Mutating a nanobody against a cytoplasmic protein from Bacillota

The target was a cytoplasmic protein from Bacillota, possibly a single domain of it. Its binding site consisted mostly of loops bearing acidic and nonpolar side chains, together with aromatic residues from helices.

Target sequence: MMEYIKAHKYSSNHRNQLLRDKKCGCFYCLKIFSPKEIVDWVEDIGGTGICPYCGTDSIISESSGYQITKEFLIEMKNYWFNKNNNE

Starting nanobody (VHH) sequence: DVQLVESGGGLVQPGGSLRLSCAASGDISSILRMGWYRQAPGKQRELVATIASNGNLYYADSVKGRFTISRDNAKNTVYLQMNSLRPEDTAVYYCNALARFYGYFSPSYWGQGTLVTVSS

In silico complex, binder last:
């Protein structure tokens, strides 16, 4: 299984992870930023952060164990948001 | 899909008021929260205010006490009441909605924007 497919499960129910991390990224708008900028949450069981720049619940943080690089975020975007690839 | 249409922008003097509206249509039962962003020329888009389906509210520090977000569930419309407007509030204001649908993943939805100009 490709890493960006497995990484998707770490983009929800992750308030505790985000509150302790220093770095996160949005795999829709591709911004990399501090989790301290997250002010808007889906109130699911674990709390899911909403990207402050594009309003999508597509944030993944360094506690996931995956690299938070632009290249990794682009791969996640292409797989999960590109209609031609079908999820 | 969700469609969003903003209205209510215009030219207003400093200290004045405007009320923005954002009407949602389409698959509206899946909307988790709606909100407003704004973008001034040459600047990065910034979050202004949100209202979640459970009633939770957020306001940017720059607008607290001056702006009020509200929702009319019967009309599927959110409003942004903007009081005590300042020249730095000049921007295109965008409505945004986050929705989740069973069985698939999609980005949030955006309106086309409505221009607010605060100038004497």
């Amino acid at each position: 299984m490709m890493e960006y497919i497995k990484a998707h499960k770490y983009s929800s129910n992750h308030r505790n992870q985000l509150l302790r991390d220093k770095k996160c990224g949005c795999f829709y708008c591709l911004k990399i930023f501090s989790p301290k900028e997250i002010v808007d949450w889906v109130e699911d069981i674990g709390g899911t952060g909403i990207c402050p720049y594009c309003g999508t619940d597509s944030i993944i943080s360094e506690s996931s164990g995956y690299q938070i690089t632009k290249e990794f975020l682009i791969e996640m975007k292409n797989y999960w948001f590109n209609k031609n690839n079908n999820e | 899909d969700v469609q969003l249409v903003e209205s209510g922008g215009g030219l207003v003097q400093p200290g004045g008021s405007l009320r923005l509206s954002c009407a949602a249509s389409g698959d509206i039962s899946s909307i988790l929260r709606m909100g407003w962003y704004r973008q001034a020329p040459g600047k990065q888009r910034e979050l202004v205010a949100t209202i979640a389906s459970n009633g939770n509210l957020y306001y940017a520090d720059s607008v607290k006490g001056r702006f009020t977000i509200s929702r009319d569930n019967a009309k599927n419309t959110v409003y942004l009441q903007m009081n005590s407007l300042r020249p730095e509030d000049t921007a295109v204001y965008y409505c945004n909605a986050l929705a989740r649908f069973y069985g698939y993943f999609s980005p949030s939805y955006w309106g086309q924007g409505t221009l607010v100009t605060v100038s004497s």

All structures, and all judgments of whether a mutation strengthened, weakened or preserved binding, were computed rather than measured. Numbering runs sequentially along each chain, without an antibody scheme. Residues belong to the nanobody unless labelled as the target's. Each mutant was built on the incumbent, the best design up to that point.

1. L32I/S108T changed L32 in CDR1, which lay against target V42, and S108 in CDR3, which touched target G55 and hydrogen-bonded to target T56 and the backbone of target C54. The mutant scored far below the starting design. No reliable binding arrangement emerged. Threonine keeps a hydroxyl, but its extra methyl may have crowded the target loop, and isoleucine's different branching may also have mattered.

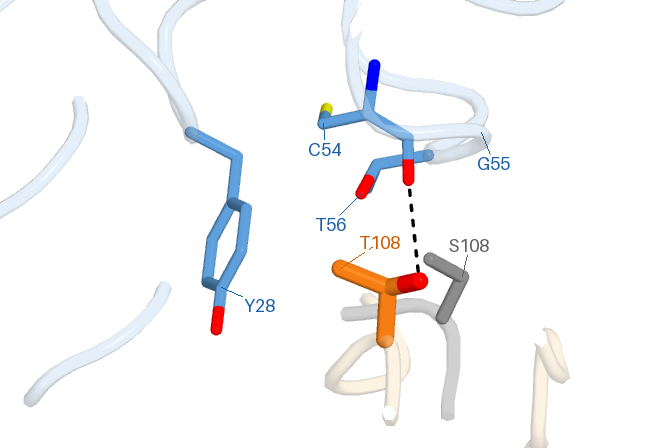
S108T beside target Y28, C54, G55 and T56, with the old side chain gray, the new one orange and target residues blue. These views use one predicted model apiece and draw its polar contacts as dashes; some don't hold up in repeat predictions, and the text doesn't count them.

2. Y58D/S108L replaced the CDR2 tyrosine resting on target V39, along with the same hydrogen-bonding serine. It was predicted to diminish binding sharply, and the nanobody could not be placed with confidence. Leucine has no hydroxyl to offer the target backbone, while aspartate probably suited neither nonpolar target V39 nor acidic target D40.

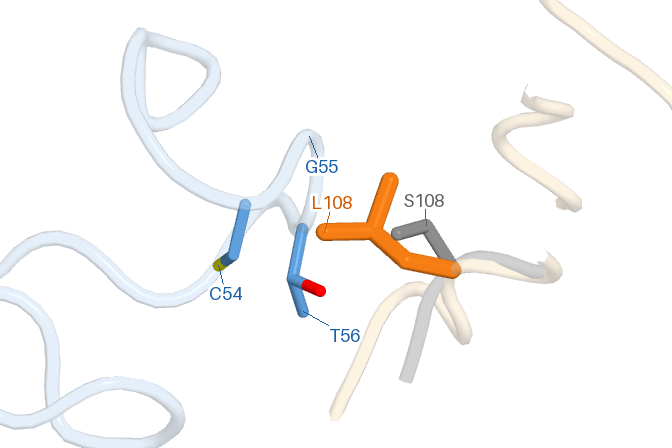
S108L, overlaid on the incumbent's pose, beside target C54, G55 and T56.

3. R33N/Y58V altered R33 in CDR1, which formed a salt bridge with target D40 and leaned on target I50, and the tyrosine on target V39. The pair was expected to hurt badly. Its contacts were uncertain, but short, neutral asparagine cannot form that bridge, and valine may have lacked tyrosine's reach.

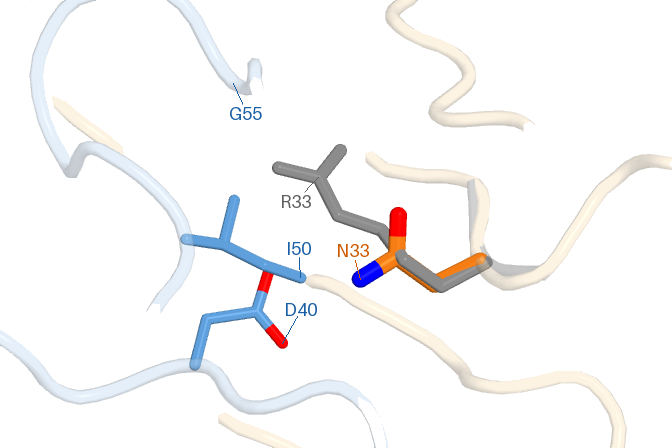
R33N, overlaid on the incumbent's pose, near target D40, I50 and G55.

4. R33Y/Y58R exchanged the arginine facing target D40 and the tyrosine facing target V39. This mutant scored far below the incumbent and gave no dependable complex. Net charge was unchanged, suggesting that the placement of these side chains mattered.

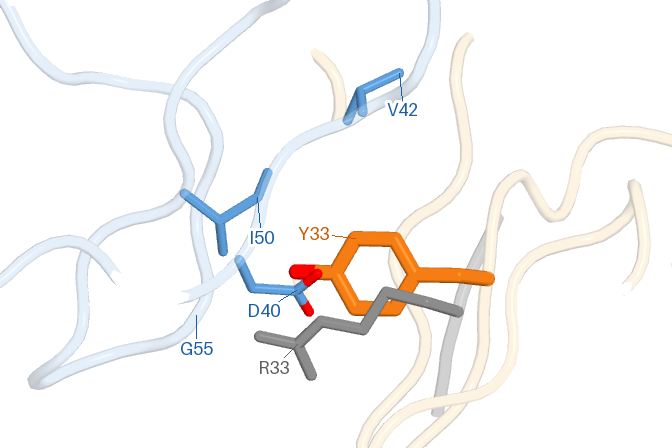
R33Y with target D40, V42, I50 and G55.

5. R33L/S106Y put leucine at the salt bridge to target D40 and enlarged CDR3's S106, which only grazed target T56 and F81. Binding was predicted to diminish greatly, with no trustworthy placement. Leucine could mimic arginine's hydrocarbon stem but not its charge, a plausible cost, although the added ring may have contributed.

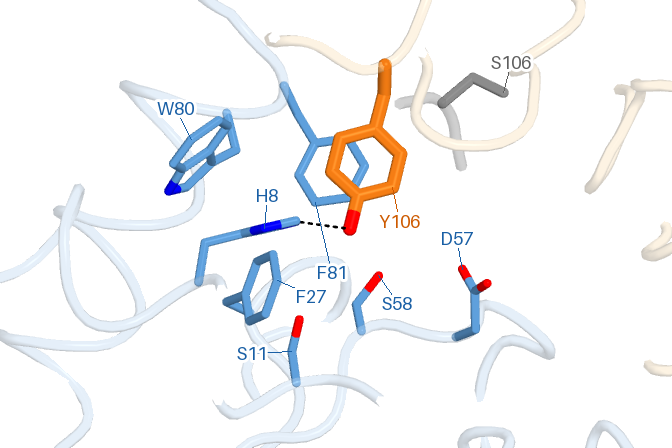
S106Y among target H8, F27, D57, S58, W80 and F81.

6. N96M/Y104D changed two CDR3 residues: N96 brushed target C54 and G55, and Y104 had no persistent partner. The mutations were expected to hurt severely, and the binding mode was unresolved. Such sparse starting contacts did not explain the loss.

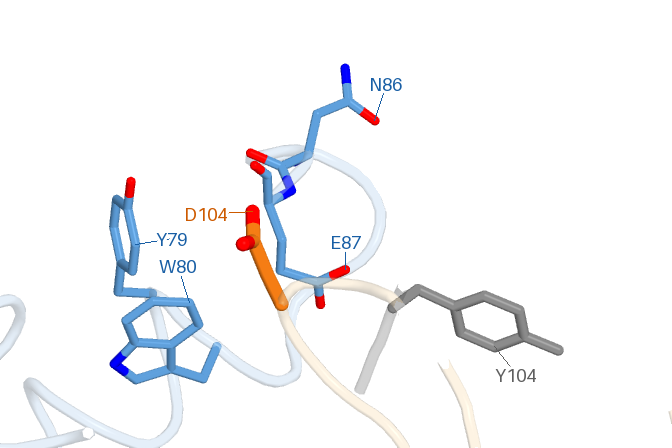
Y104D, overlaid on the incumbent's pose, with target Y79, W80, N86 and E87.

7. Y58K/F105P replaced the ring on target V39 and the CDR3 ring that sat against target W80 and F81. The result scored far below the incumbent, without a convincing fit. Proline probably covered the aromatic patch poorly and constrained the loop, while lysine brought charge to a nonpolar contact.

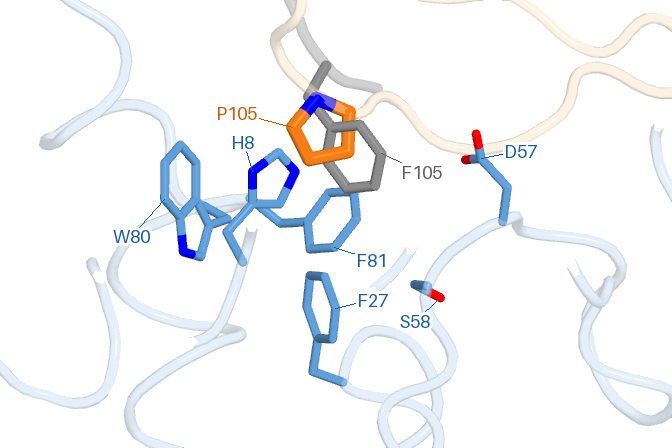
F105P among target H8, F27, W80 and F81.

8. L32R/L98D introduced charges at the leucine on target V42 and at CDR3's L98, which nestled against target I50, T56 and D57. This was predicted to diminish binding steeply. No new contacts could be trusted, but aspartate likely sacrificed hydrophobic packing and repelled target D57.

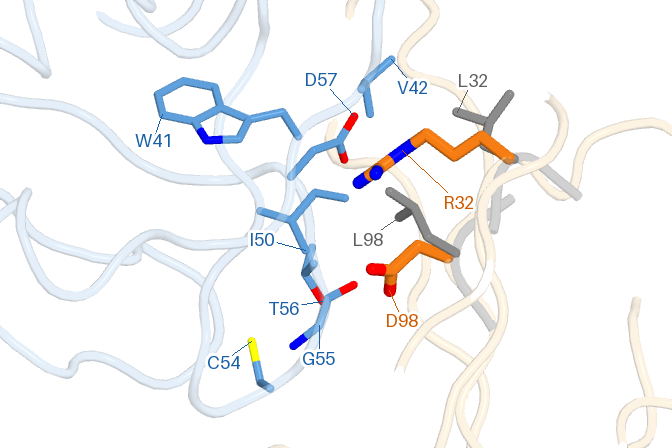
L98D and L32R, overlaid on the incumbent's pose, near target V42, I50, T56 and D57.

9. N96G/S106R removed the side chain skimming target C54 and G55 and lengthened the one skimming target T56 and F81. It scored far below the starting design, which remained the incumbent. The complex was uncertain and the old contacts offered little explanation, though glycine might have loosened the base of CDR3.

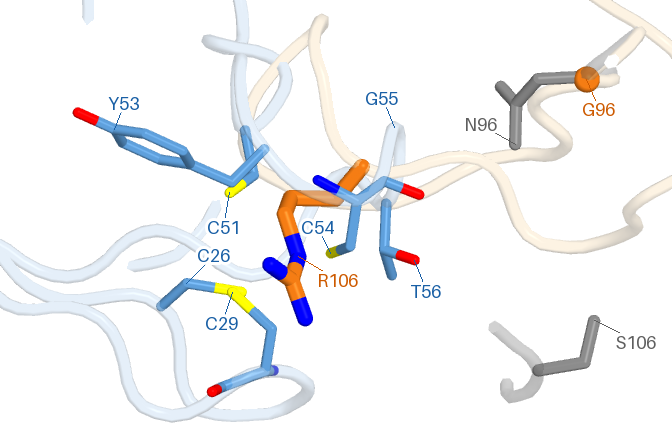
S106R and N96G, overlaid on the incumbent's pose, with target C51, Y53, C54, G55 and T56.

10. Y58M/F105M substituted methionine for the ring on target V39 and the ring on target W80 and F81. The mutant was predicted to boost binding and became the incumbent. M58 still touched target V39, while M105 kept target W80 and F81 and also reached target H8, F27 and S58. T50 in CDR2 gained a hydrogen bond to target D40. Flexible, nonpolar methionine may have followed the aromatic patch better than a rigid ring, although neither mutation was tested alone.

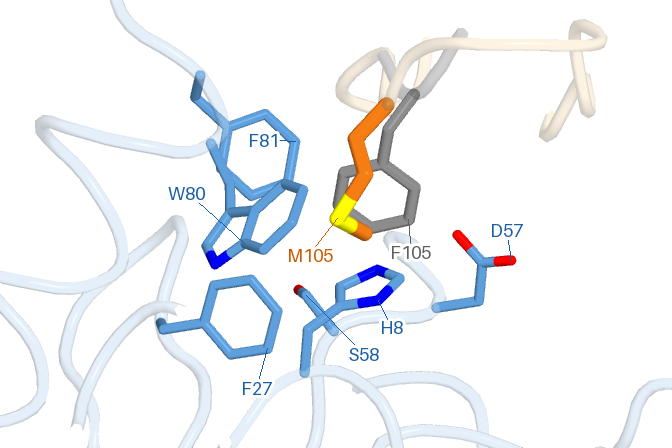
F105M among target H8, F27, S58, W80 and F81.

11. L98I/P107N altered the leucine against target I50, T56 and D57 and the CDR3 proline against target Y28 and F81. Together they were expected to hurt greatly relative to the new incumbent, and no credible arrangement was found. Asparagine probably gave up proline's rigidity and nonpolar face, while isoleucine may have fitted leucine's space poorly.

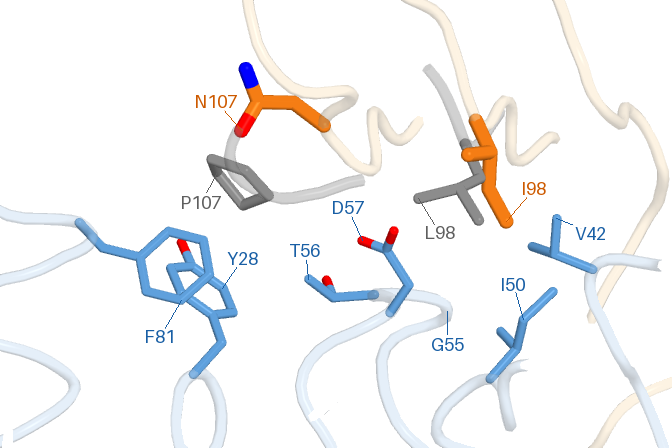
L98I and P107N, overlaid on the incumbent's pose, near target Y28, I50, T56, D57 and F81.

12. T50V/R100L changed the threonine hydrogen-bonded to target D40 and CDR3's R100, which then formed salt bridges with target D44 and D57. The mutant scored far below the incumbent and could not be positioned reliably. Hydrocarbon side chains presumably left these acidic groups without their polar partners.

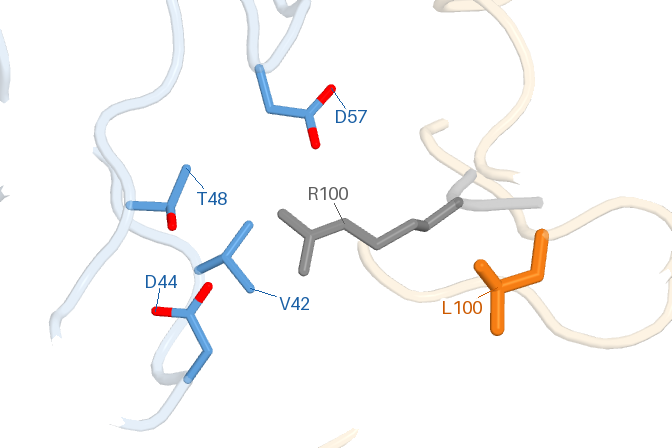
R100L, overlaid on the incumbent's pose, near target V42, D44, T48 and D57.

13. L32Q/M58Y made the leucine on target V42 a glutamine and returned the methionine on target V39 to tyrosine. It scored far above the incumbent and replaced it, carrying M105 forward. Y58 rested on target V39, and Q32 only brushed target V42. R100 gained packing against target V42 and a hydrogen bond to target T48, while framework Y37 moved a hydrogen bond from the backbone of target C51 to that of target P52. Glutamine may have freed room for R100, but its effect could not be separated from that of the restored tyrosine.

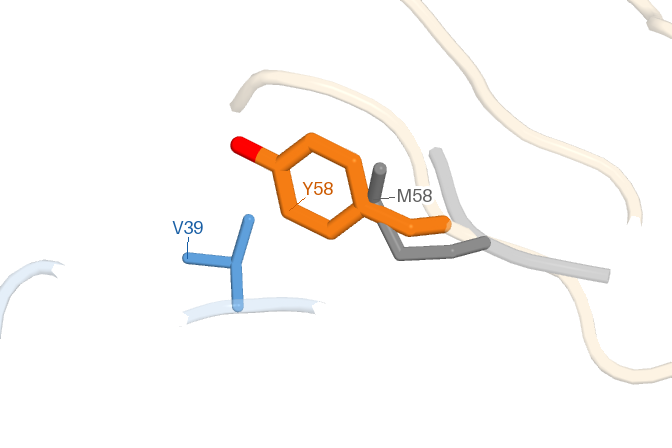
M58Y beside target V39.

14. L98I/S106K changed the leucine on target I50, T56 and D57 and the serine lightly touching target T56 and F81. It was predicted to diminish binding greatly. The nanobody shifted: I98 retained only target I50, K106 found no lasting partner, Y37 lost its hold on target P52, and R100 stopped packing against target T48. Leucine's shape may have helped seat the wider interface, though lysine could also have caused the shift.

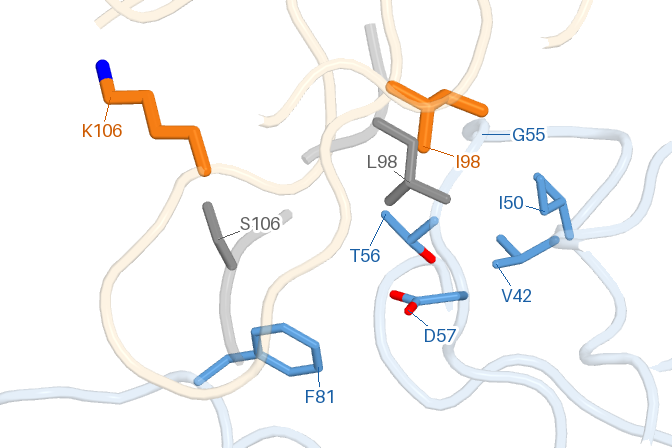
L98I and S106K with target I50, T56, D57 and F81.

15. R100N/Y104H replaced the arginine engaging target V42, D44, T48 and D57, plus the tyrosine without a stable contact. These mutations were expected to hurt heavily. Neither new residue held on to the target, and Y37 lost its contacts with target P52. Losing arginine's charge and reach was the likelier cause.

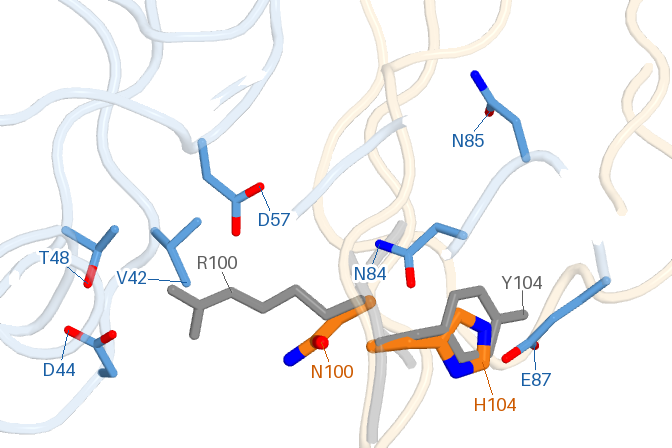
R100N and Y104H with target V42, D44, T48, D57, N84, N85 and E87.

16. N96V/L98S altered the asparagine grazing target C54 and G55 and the leucine against target I50, T56 and D57. The mutant scored far below the incumbent, with no well-defined complex. Small, polar serine probably left leucine's space unfilled; valine's share was unclear.

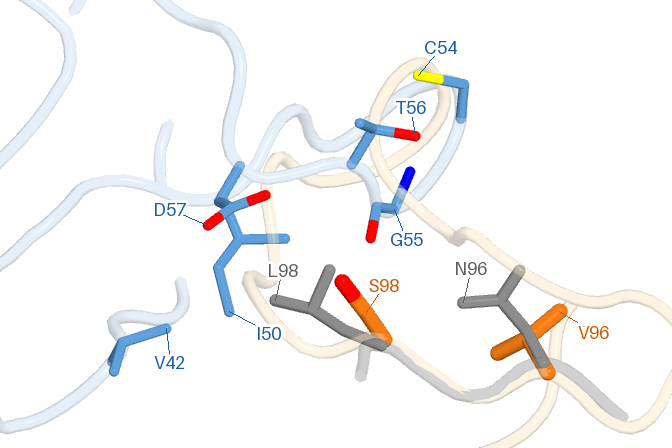
L98S and N96V, overlaid on the incumbent's pose, near target I50, C54, G55, T56 and D57.

17. S106Y/P107V changed the serine brushing target T56 and F81 and the proline on target Y28 and F81. Binding was predicted to diminish sharply, and the placement was unreliable. Valine is also nonpolar, so proline's ring shape may have mattered, or tyrosine may have been too bulky.

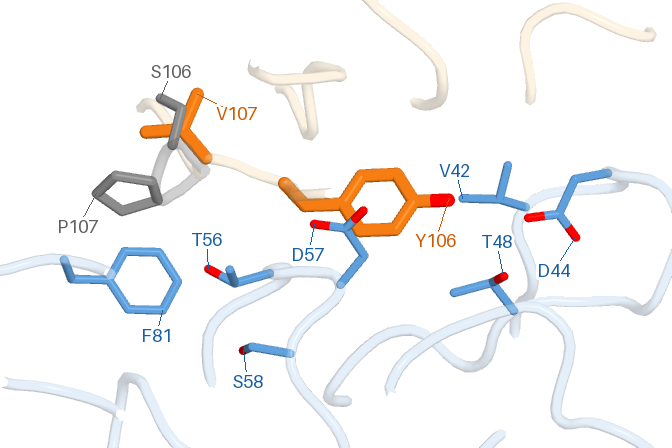
S106Y and P107V, overlaid on the incumbent's pose, near target T56, D57, S58 and F81.

The best design was mutant 13, which differed from the start by L32Q/F105M. It scored far above the starting nanobody, and its interface was predicted with confidence.

Final sequence: DVQLVESGGGLVQPGGSLRLSCAASGDISSIQRMGWYRQAPGKQRELVATIASNGNLYYADSVKGRFTISRDNAKNTVYLQMNSLRPEDTAVYYCNALARFYGYMSPSYWGQGTLVTVSS

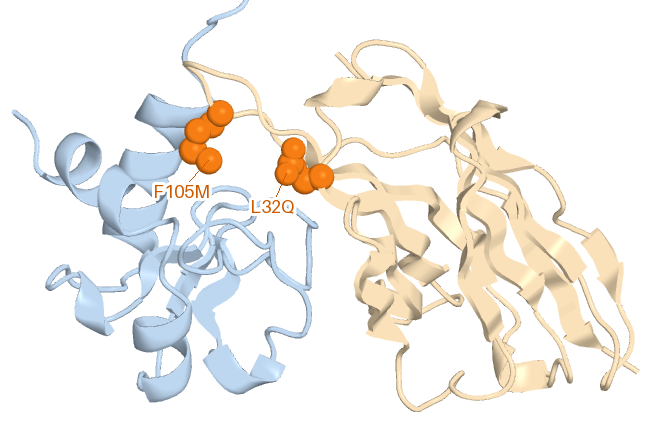
The final complex, with the target pale blue, the nanobody pale orange and its changed side chains, Q32 and M105, as orange spheres.

For the target's acidic loops, the predictions favored long, positive side chains: R33 against target D40, and R100 against target D44 and D57. For packing, they favored L98 on target I50, T56 and D57, P107 on target Y28 and F81, and flexible M105 among target H8, F27, W80 and F81. The hydroxyl-bearing Y37 and S108 suited the exposed backbone of target P52, C54 and G55. T50 on target D40, Y58 on target V39 and framework W110 on target C54 completed the interface, with polar Q32 at its edge. Methionine also appeared compatible with position 58.

The predictions disfavored mutants that removed either arginine, reshaped L98, replaced P107, enlarged S106 or S108, or placed charge at 58 or proline at 105. Mutants altering N96 or Y104 also fared poorly, so sparse contact did not mark a position as safe to change. Because mutations always came in pairs, these warnings apply most firmly to the combinations tried.